# Mutating a minibinder against a Herbaspirillum calcium-binding protein

The target is a calcium-binding protein from Herbaspirillum, possibly a single domain of it.

Target sequence: MLRGTVILGGGVDTLIGIENLGGTDAADRLVGDANDNRIEGYGGNDILSGGRGNDILIGGSGNDTYLYSAGDGKDILVDHDKTGRTDMLMLTDIDRTQLWFRHVDNDLQIDVLGTADQIRVKDWYVGGASGADNHIERIRTADGWTLYDSDVDKLVHAMAAFAPPEASQTRWTTGQVFLV

Starting binder: KDLDIDVRFLKKNGKPVVVIEQKDIDSDDEYSMYYILGEVGKTTEFLYDGEMTDEEFEEFLKEQGIEEA

The predicted pose of the binder on its target:
Amino acid sequence: MLRGTVILGGGVDTLIGIENLGGTDAADRLVGDANDNRIEGYGGNDILSGGRGNDILIGGSGNDTYLYSAGDGKDILVDHDKTGRTDMLMLTDIDRTQLWFRHVDNDLQIDVLGTADQIRVKDWYVGGASGADNHIERIRTADGWTLYDSDVDKLVHAMAAFAPPEASQTRWTTGQVFLV
Amino acid sequence: KDLDIDVRFLKKNGKPVVVIEQKDIDSDDEYSMYYILGEVGKTTEFLYDGEMTDEEFEEFLKEQGIEEA
């Protein structure tokens, strides 16, 4: 059974046998295992990785980075940041054209086309003064692009006109363009 | 690169078509990447992707019979 690893402010701190990981108010690096983990960064500029399994990642305050890779399963990100507004979701091996964006209840749901992989950003649509208190501000994709939360909102609006594509559709392009 | 996204709601043969236009926010050239989302039968599909200037894309829309919704 794989264990989570916690890295605190330039050191490494490992939590073993625990489904829940907690950092400090310093910059932490928190790494889950293949089980379903709950990972909480608290304060500081943290890096959170759930690994495989269906994880809950809570950045807390500060400028946090959530790492997500193909095969990581269905994760929930909770980004209720009261300070610092440069939180990032980093997709380590997923390109922007593999994504489908949906408004589900109060949340943003990001599906990886053709897979069961999913990222749900809790309370994306529950507003502060600007309506952005619960947003992850930036999504960095493996093909070298950064999507801002305003770009995400436009894509959600565009994609809401249609049902999600069938599983055979893995990207925004088919290679065989068909305008009928 | 930092994306700049624009979205247009259009139609073709009475069916909805959505255009997603992408630019590098820092680029000065007139080229954008265009994606067209629509329906084939009952399924949602990406019908087109390509890089064009705004002028080329407007002519492309006319050639394809894609109109304002």

Every structure and binding outcome here is a computed prediction, with no experimental measurement behind it.

## Trial 1: isoleucine 5 to leucine, lysine 12 to glutamate

The Leu5/Glu12 variant is dropped, with far weaker predicted binding than the starting design, our initial reference. In the binder's first strand, Leu5 still rests against the target's Asp151, Lys154 and Leu155, but loses the backbone hydrogen bond to Asp151. Glu12 gives up lysine's faint touch on target Leu179 and Val180. Backbone pairing with target Thr146 and Phe178 also disappears, suggesting a disturbance well beyond the mutated sites.

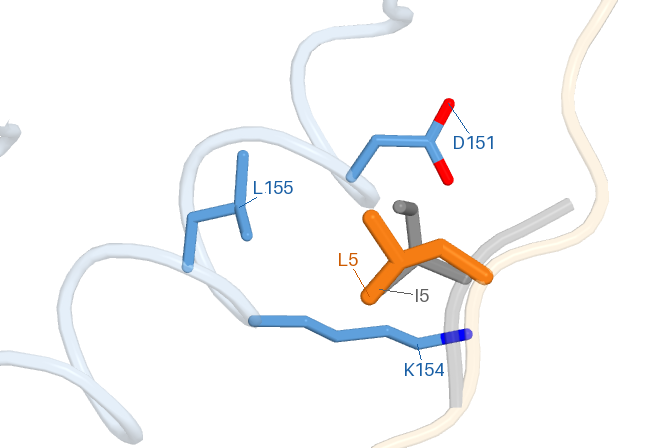
Isoleucine 5 to leucine beside Asp151, Lys154 and Leu155, with the old side chain gray, the new one orange and target residues blue. The close-ups each come from a single predicted structure, whose polar contacts are dashed; the description keeps to bonds found in a majority of the models.

## Trial 2: lysine 1 to isoleucine, glutamate 39 to isoleucine

By the model's reckoning, the Ile1/Ile39 variant is a much weaker binder than the reference. Binder Lys1 normally pairs its backbone with the target's Gly144 and Thr146 and leans on Trp145, while binder Glu39 meets target Phe162. Isoleucine might seem a natural partner for those aromatic rings, yet the variant cannot be placed reliably, and the old contacts don't explain why.

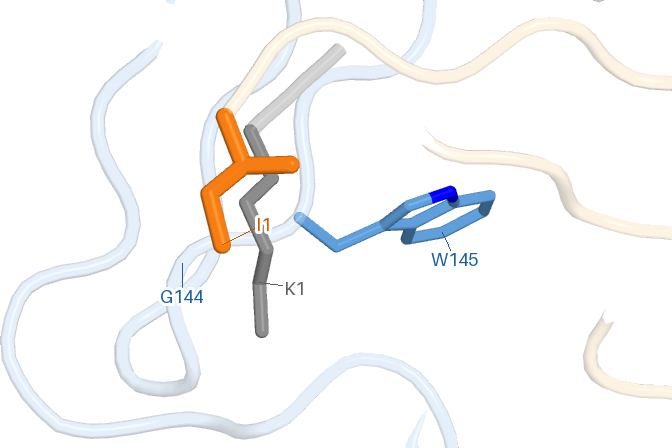
Lysine 1 to isoleucine beside target Gly144 and Trp145.

## Trial 3: isoleucine 5 to aspartate, threonine 43 to arginine

Computationally, the binder carrying Asp5 and Arg43 binds far less favorably than the reference. No dependable model of the complex emerges. Aspartate would put a negative charge where isoleucine lay against the target's Leu155 and acidic Asp151, a plausible penalty. Arg43, in the fourth strand, could attract threonine's former neighbor, target Glu166, but any benefit is hidden.

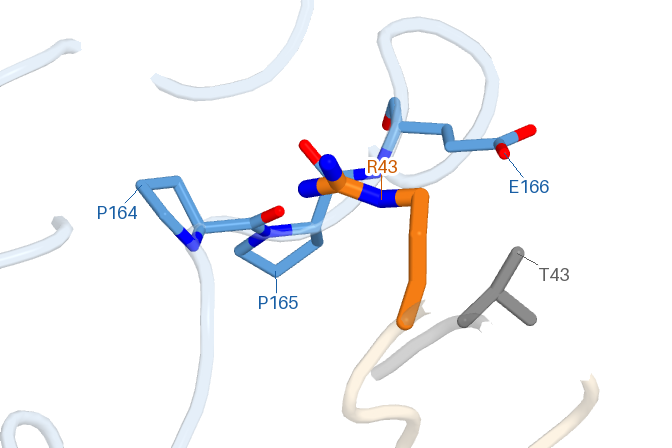
Threonine 43 to arginine, laid onto the reference pose near target Pro164, Pro165 and Glu166.

## Trial 4: glutamate 45 to isoleucine, phenylalanine 46 to leucine

Following the change to Ile45 and Leu46, the binder is predicted to bind much more weakly. Ile45 trades a glancing contact with target Gln169 for packing against Val177. Phe46 had touched the target's Trp100 and Trp172; Leu46 keeps Trp172, adding a backbone bond to it and contact with Thr173, but leaves Trp100. Binder Leu37 also loses that tryptophan, although binder Thr44 picks it up. The smaller side chain may be unable to span both rings.

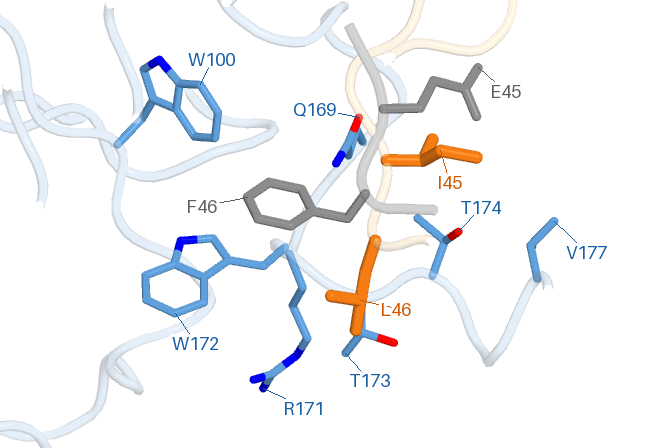
Phenylalanine 46 to leucine and glutamate 45 to isoleucine near target Trp100, Gln169, Trp172 and Val177.

## Trial 5: valine 7 to alanine, glutamine 64 to histidine

The Ala7/His64 variant is set aside, as it is expected to bind worse. Binder Val7 sits against the target's helix at Lys154 and Ala158, which the shorter alanine scarcely reaches. His64, in the binder's helix, keeps glutamine's contact with target Leu179, but binder Tyr48 loses its own. Looser packing at either site could be responsible.

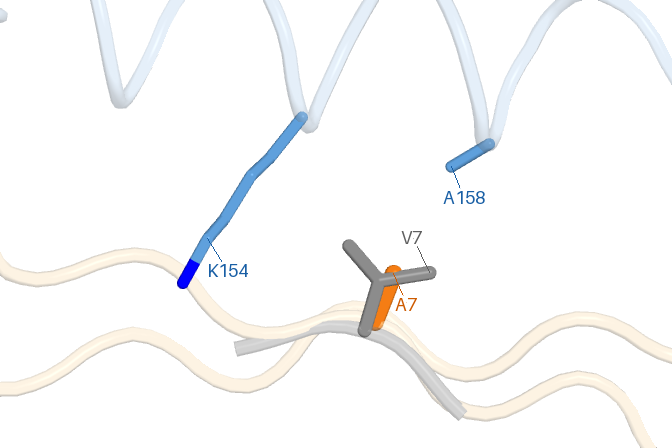
Valine 7 to alanine beside target Lys154 and Ala158.

## Trial 6: leucine 3 to aspartate, leucine 47 to phenylalanine

The model rates the Asp3/Phe47 variant a far weaker binder than the reference and finds no convincing placement for it. Both original leucines combine backbone pairing with hydrophobic packing: Leu3 against the target's Trp145 and Leu147, Leu47 against its Phe178 and Leu179. Burying aspartate is usually costly, and phenylalanine may crowd its neighbors.

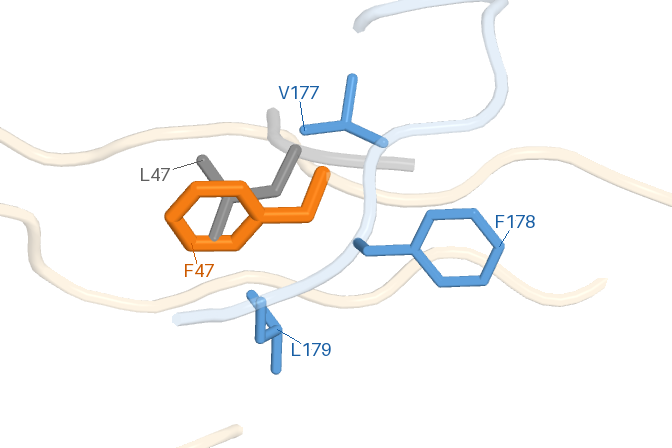
Leucine 47 to phenylalanine beside target Val177, Phe178 and Leu179.

## Trial 7: threonine 43 to serine, phenylalanine 46 to tyrosine

In the computation, the binder carrying Ser43 and Tyr46 compares very poorly with the reference. Its position on the target becomes uncertain despite two small changes. Serine removes a methyl group beside target Glu166, and tyrosine adds a hydroxyl near target Trp100 and Trp172. That aromatic site may require a close fit, though serine's lower preference for strands could also matter.

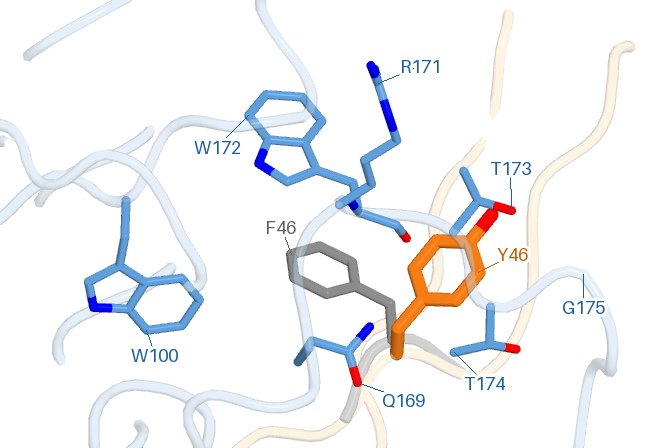
Phenylalanine 46 to tyrosine, laid onto the reference pose near target Trp100 and Trp172.

## Trial 8: leucine 3 to valine, threonine 44 to aspartate

With Val3 and Asp44, predicted binding falls sharply. The model offers no trustworthy arrangement. Valine shortens the side chain that reached the target's Trp145 and Leu147. Binder Thr44 had nestled against target Phe162 and Pro165 while hydrogen bonding to the backbone of Ala163. Aspartate probably suits this poorly, lacking both threonine's methyl group and its hydroxyl donor.

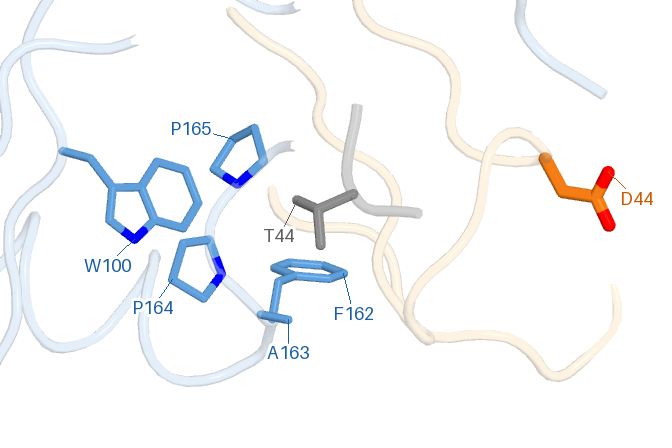
Threonine 44 to aspartate, laid onto the reference pose near target Phe162, Ala163 and Pro165.

## Trial 9: leucine 37 to tyrosine, tyrosine 48 to leucine

The Tyr37/Leu48 variant is discarded, with much worse modelled binding. Its docking is too uncertain to read. Leu37, in the binder's third strand, fits among the target's Trp100, Met159 and Phe162, where tyrosine may be too large. Leu48, meanwhile, removes the broad ring that lay against target Val177 and Leu179.

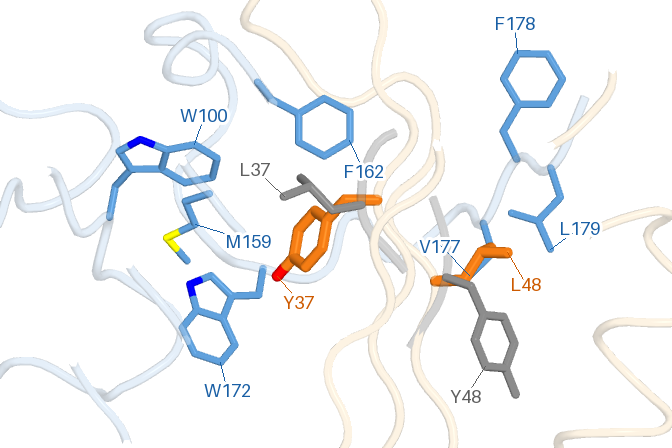
Leucine 37 to tyrosine and tyrosine 48 to leucine, laid onto the reference pose near target Trp100, Met159, Phe162, Val177 and Leu179.

## Trial 10: lysine 1 to serine, glutamine 22 to proline

According to the model, the Ser1/Pro22 variant is a much weaker binder than the reference. It has no well-defined binding position. Serine offers little surface to target Trp145. Proline cannot reproduce binder Gln22's side-chain hydrogen bond to target Arg96, and its missing backbone NH could disrupt the binder's second strand.

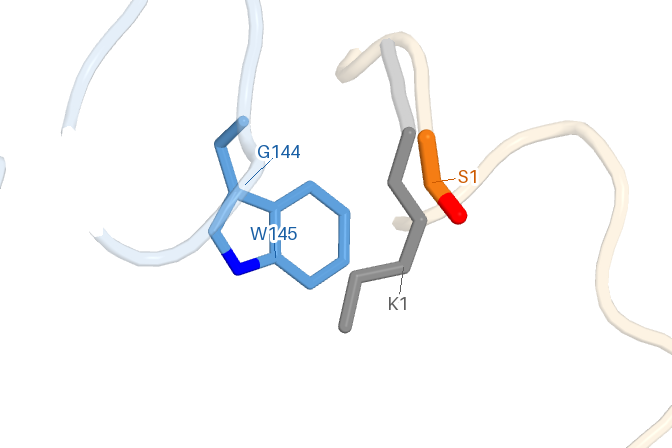
Lysine 1 to serine beside target Gly144 and Trp145.

## Trial 11: lysine 12 to arginine, glutamate 39 to threonine

Computationally, the binder carrying Arg12 and Thr39 binds more favorably than the reference. Where lysine only brushed the target's Leu179 and Val180, arginine settles against Leu179, perhaps helped by its longer reach. Thr39 retains the contact with target Phe162 while removing a charge beside the ring, and binder Met33 now meets target Trp145. Neither mutation can take sole credit, and both carry forward as the new reference.

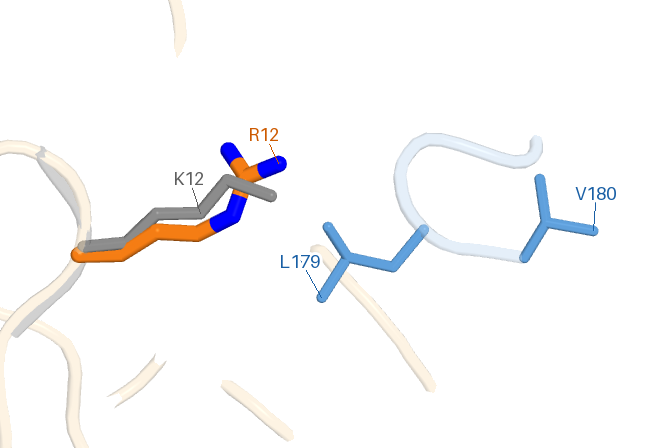
Lysine 12 to arginine beside target Leu179 and Val180.

## Trial 12: lysine 1 to glutamate, glutamate 45 to phenylalanine

After the switch to Glu1 and Phe45, the binder is expected to bind far more weakly. Yet Glu1 preserves the backbone bonds to target Gly144 and Thr146 and the packing on Trp145. Phe45 makes firmer contact with target Gln169, and binder Thr43 gains a hydrogen bond to target Glu166. Binder Met33 does leave target Trp145, but these contacts hardly explain so large a decline.

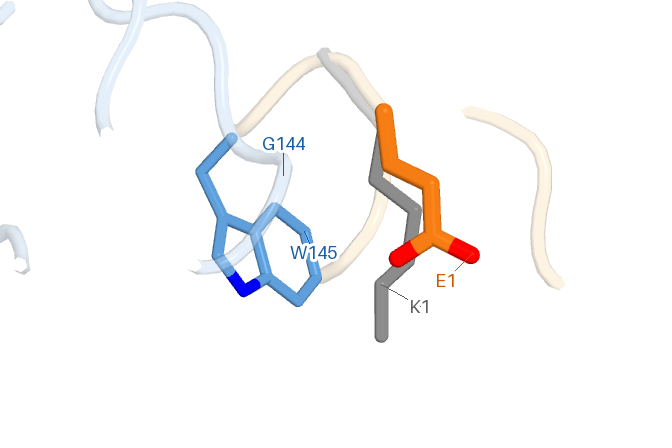
Lysine 1 to glutamate beside target Gly144 and Trp145.

## Trial 13: arginine 12 to phenylalanine, glutamine 64 to leucine

The Phe12/Leu64 variant is rejected, since it is predicted to bind worse. Leu64 maintains glutamine's contact with the target's Leu179, but Phe12 loses arginine's, and binder Tyr48 slips off that leucine too. Extra hydrophobicity presumably helps little if the side chain cannot reach its partner.

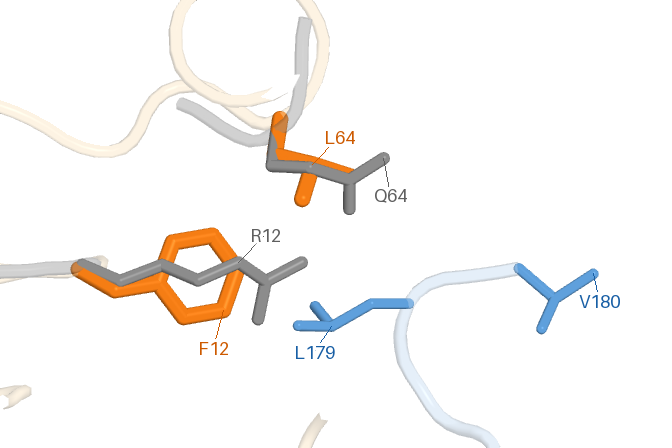
Glutamine 64 to leucine and arginine 12 to phenylalanine near target Leu179 and Val180.

## Trial 14: leucine 37 to asparagine, isoleucine 66 to valine

By the model's estimate, the Asn37/Val66 variant is a far weaker binder than the reference. The complex cannot be modelled with confidence. Ile66, in a binder loop, only grazed target Leu179, so suspicion falls mainly on the polar asparagine among target Trp100, Met159 and Phe162. Together with the tyrosine trial, this suggests a pocket selective for both size and hydrophobicity.

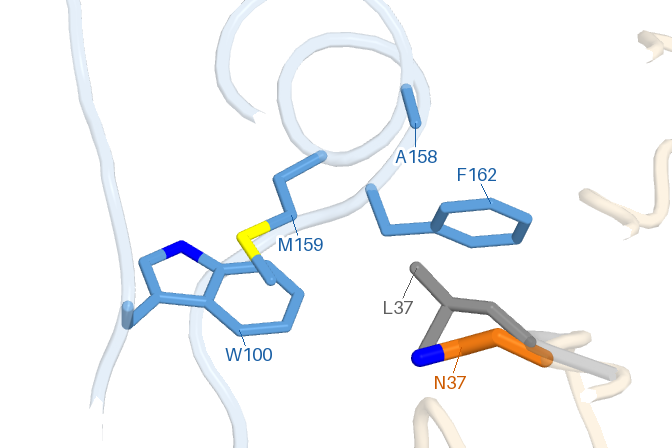
Leucine 37 to asparagine, laid onto the reference pose near target Trp100, Met159 and Phe162.

## Trial 15: lysine 23 to valine, phenylalanine 46 to glutamate

In the prediction, the binder carrying Val23 and Glu46 binds much less favorably than the reference. No reliable bound structure results. Binder Lys23 made only slight contact with target Trp145, whereas Phe46 lay against the target's Trp100, Gln169 and Trp172. Replacing that ring with a charge is the likelier problem, consistent with the site's apparent dislike of leucine and tyrosine.

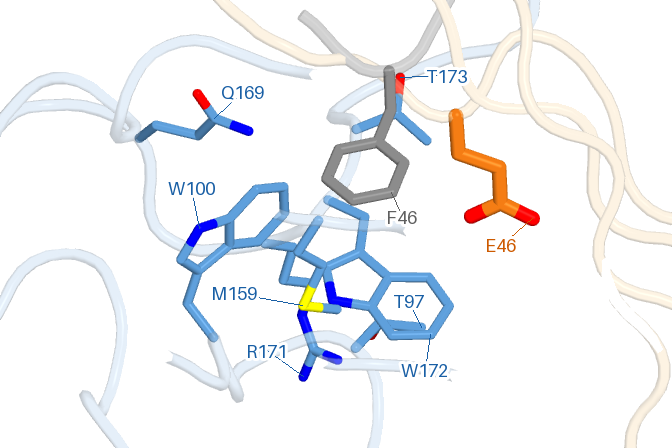
Phenylalanine 46 to glutamate near target Trp100, Gln169 and Trp172.

## Trial 16: aspartate 2 to leucine, isoleucine 20 to phenylalanine

Following the mutations to Leu2 and Phe20, modelled binding is far weaker. The binder's placement is unresolved. Leucine cannot supply Asp2's hydrogen bond to target Tyr148. Binder Ile20 fits against the target's helix at Leu155 and Ala158, where a phenyl ring might push the surfaces apart.

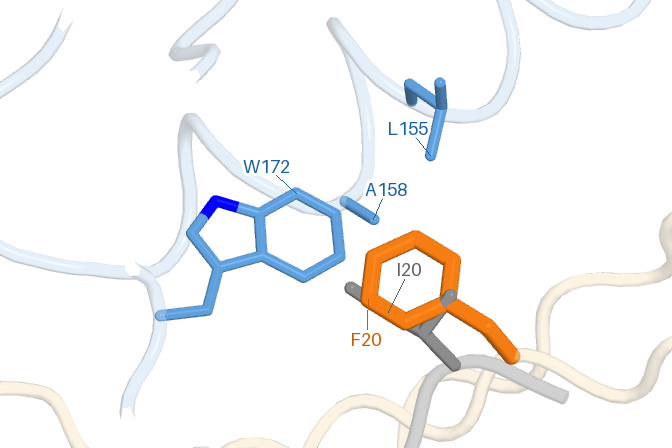
Isoleucine 20 to phenylalanine near target Leu155, Ala158 and Trp172.

## Trial 17: phenylalanine 9 to histidine, valine 18 to tyrosine

The His9/Tyr18 variant is a keeper, predicted to bind the target better. His9 relinquishes phenylalanine's contacts with the target's His157 and Ala158. On the binder's second strand, Tyr18 keeps valine's partners, target Ala158 and Phe162, and extends to Ala161; small alanines plausibly leave room for a ring. Binder Gln64 also gains a hydrogen bond to the backbone of target Val180, while binder Tyr48 loses target Leu179. The mutations' separate effects are unknown, and both enter the reference.

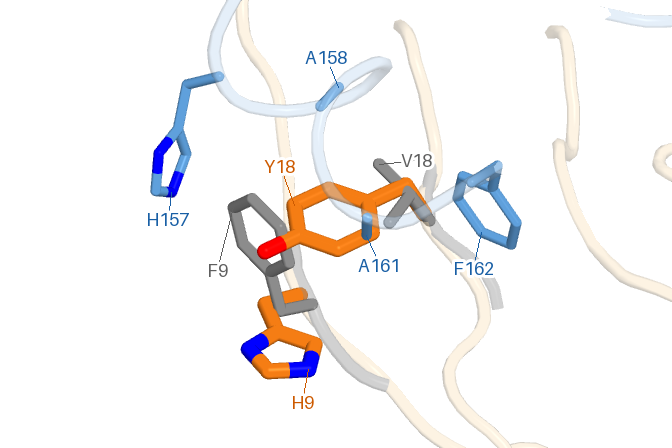
Valine 18 to tyrosine and phenylalanine 9 to histidine beside target His157, Ala158, Ala161 and Phe162.

## Trial 18: lysine 23 to tyrosine, glutamine 64 to histidine

As the model sees it, the Tyr23/His64 variant is a much weaker binder than the reference. Tyr23 loses lysine's marginal contact with target Trp145. His64 still touches target Leu179, but gives up glutamine's packing and hydrogen bond with Val180. That loss may contribute, although the variants replacing binder Gln64 fared worse even before this bond appeared.

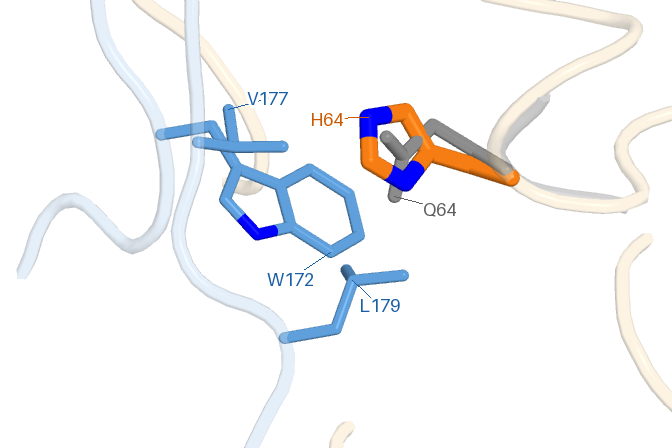
Glutamine 64 to histidine near target Trp172, Val177 and Leu179, with the old binder laid onto the new pose.

## The overall best design

The best design comes from trial 17 and combines phenylalanine 9 to histidine, lysine 12 to arginine, valine 18 to tyrosine and glutamate 39 to threonine. It is predicted to bind far better than the starting design, with a confidently modelled interface.

Final binder: KDLDIDVRHLKRNGKPVYVIEQKDIDSDDEYSMYYILGTVGKTTEFLYDGEMTDEEFEEFLKEQGIEEA

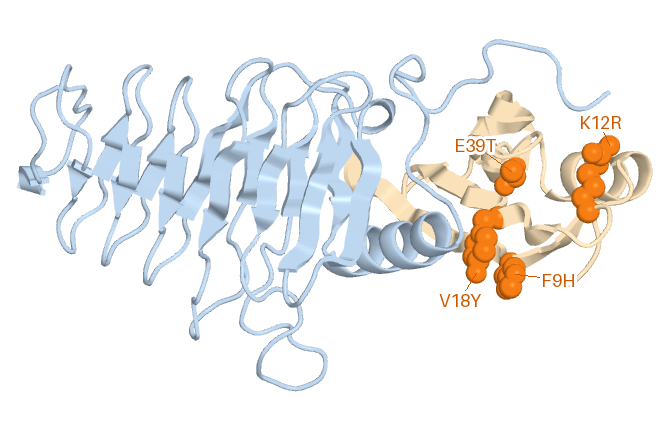
The final complex, with the target pale blue, the binder pale orange and side chains that differ from the start as orange spheres.

## What this target wants

The predictions favor keeping a closely fitted hydrophobic center: binder Leu37 against the target's Trp100, Met159 and Phe162, and binder Phe46 against its Trp100 and Trp172. Binder Thr44 borders this patch, offering both packing and a hydrogen bond. Along the target's helix, they favor compact, branched side chains at binder positions 5, 7 and 20, with room for tyrosine at 18, adopted alongside histidine at 9.

At one edge, binder Lys1 and Leu3 pair with the target's strand and cover Trp145. At the other, binder Arg12, Leu47, Phe60 and Gln64 gather around target Leu179. The favored design also retains hydrogen bonds from binder Asp2 to target Tyr148, binder Gln22 and Tyr35 to target Arg96, and binder Gln64 to target Val180. Binder Thr39 arrived with Arg12 but holds no steady contact in the final model.

The predictions argue against charges in the hydrophobic patches, proline within a strand, resizing the central side chains, and assuming that a more hydrophobic edge will help. Because every trial changes two residues, these preferences remain inferences about each position.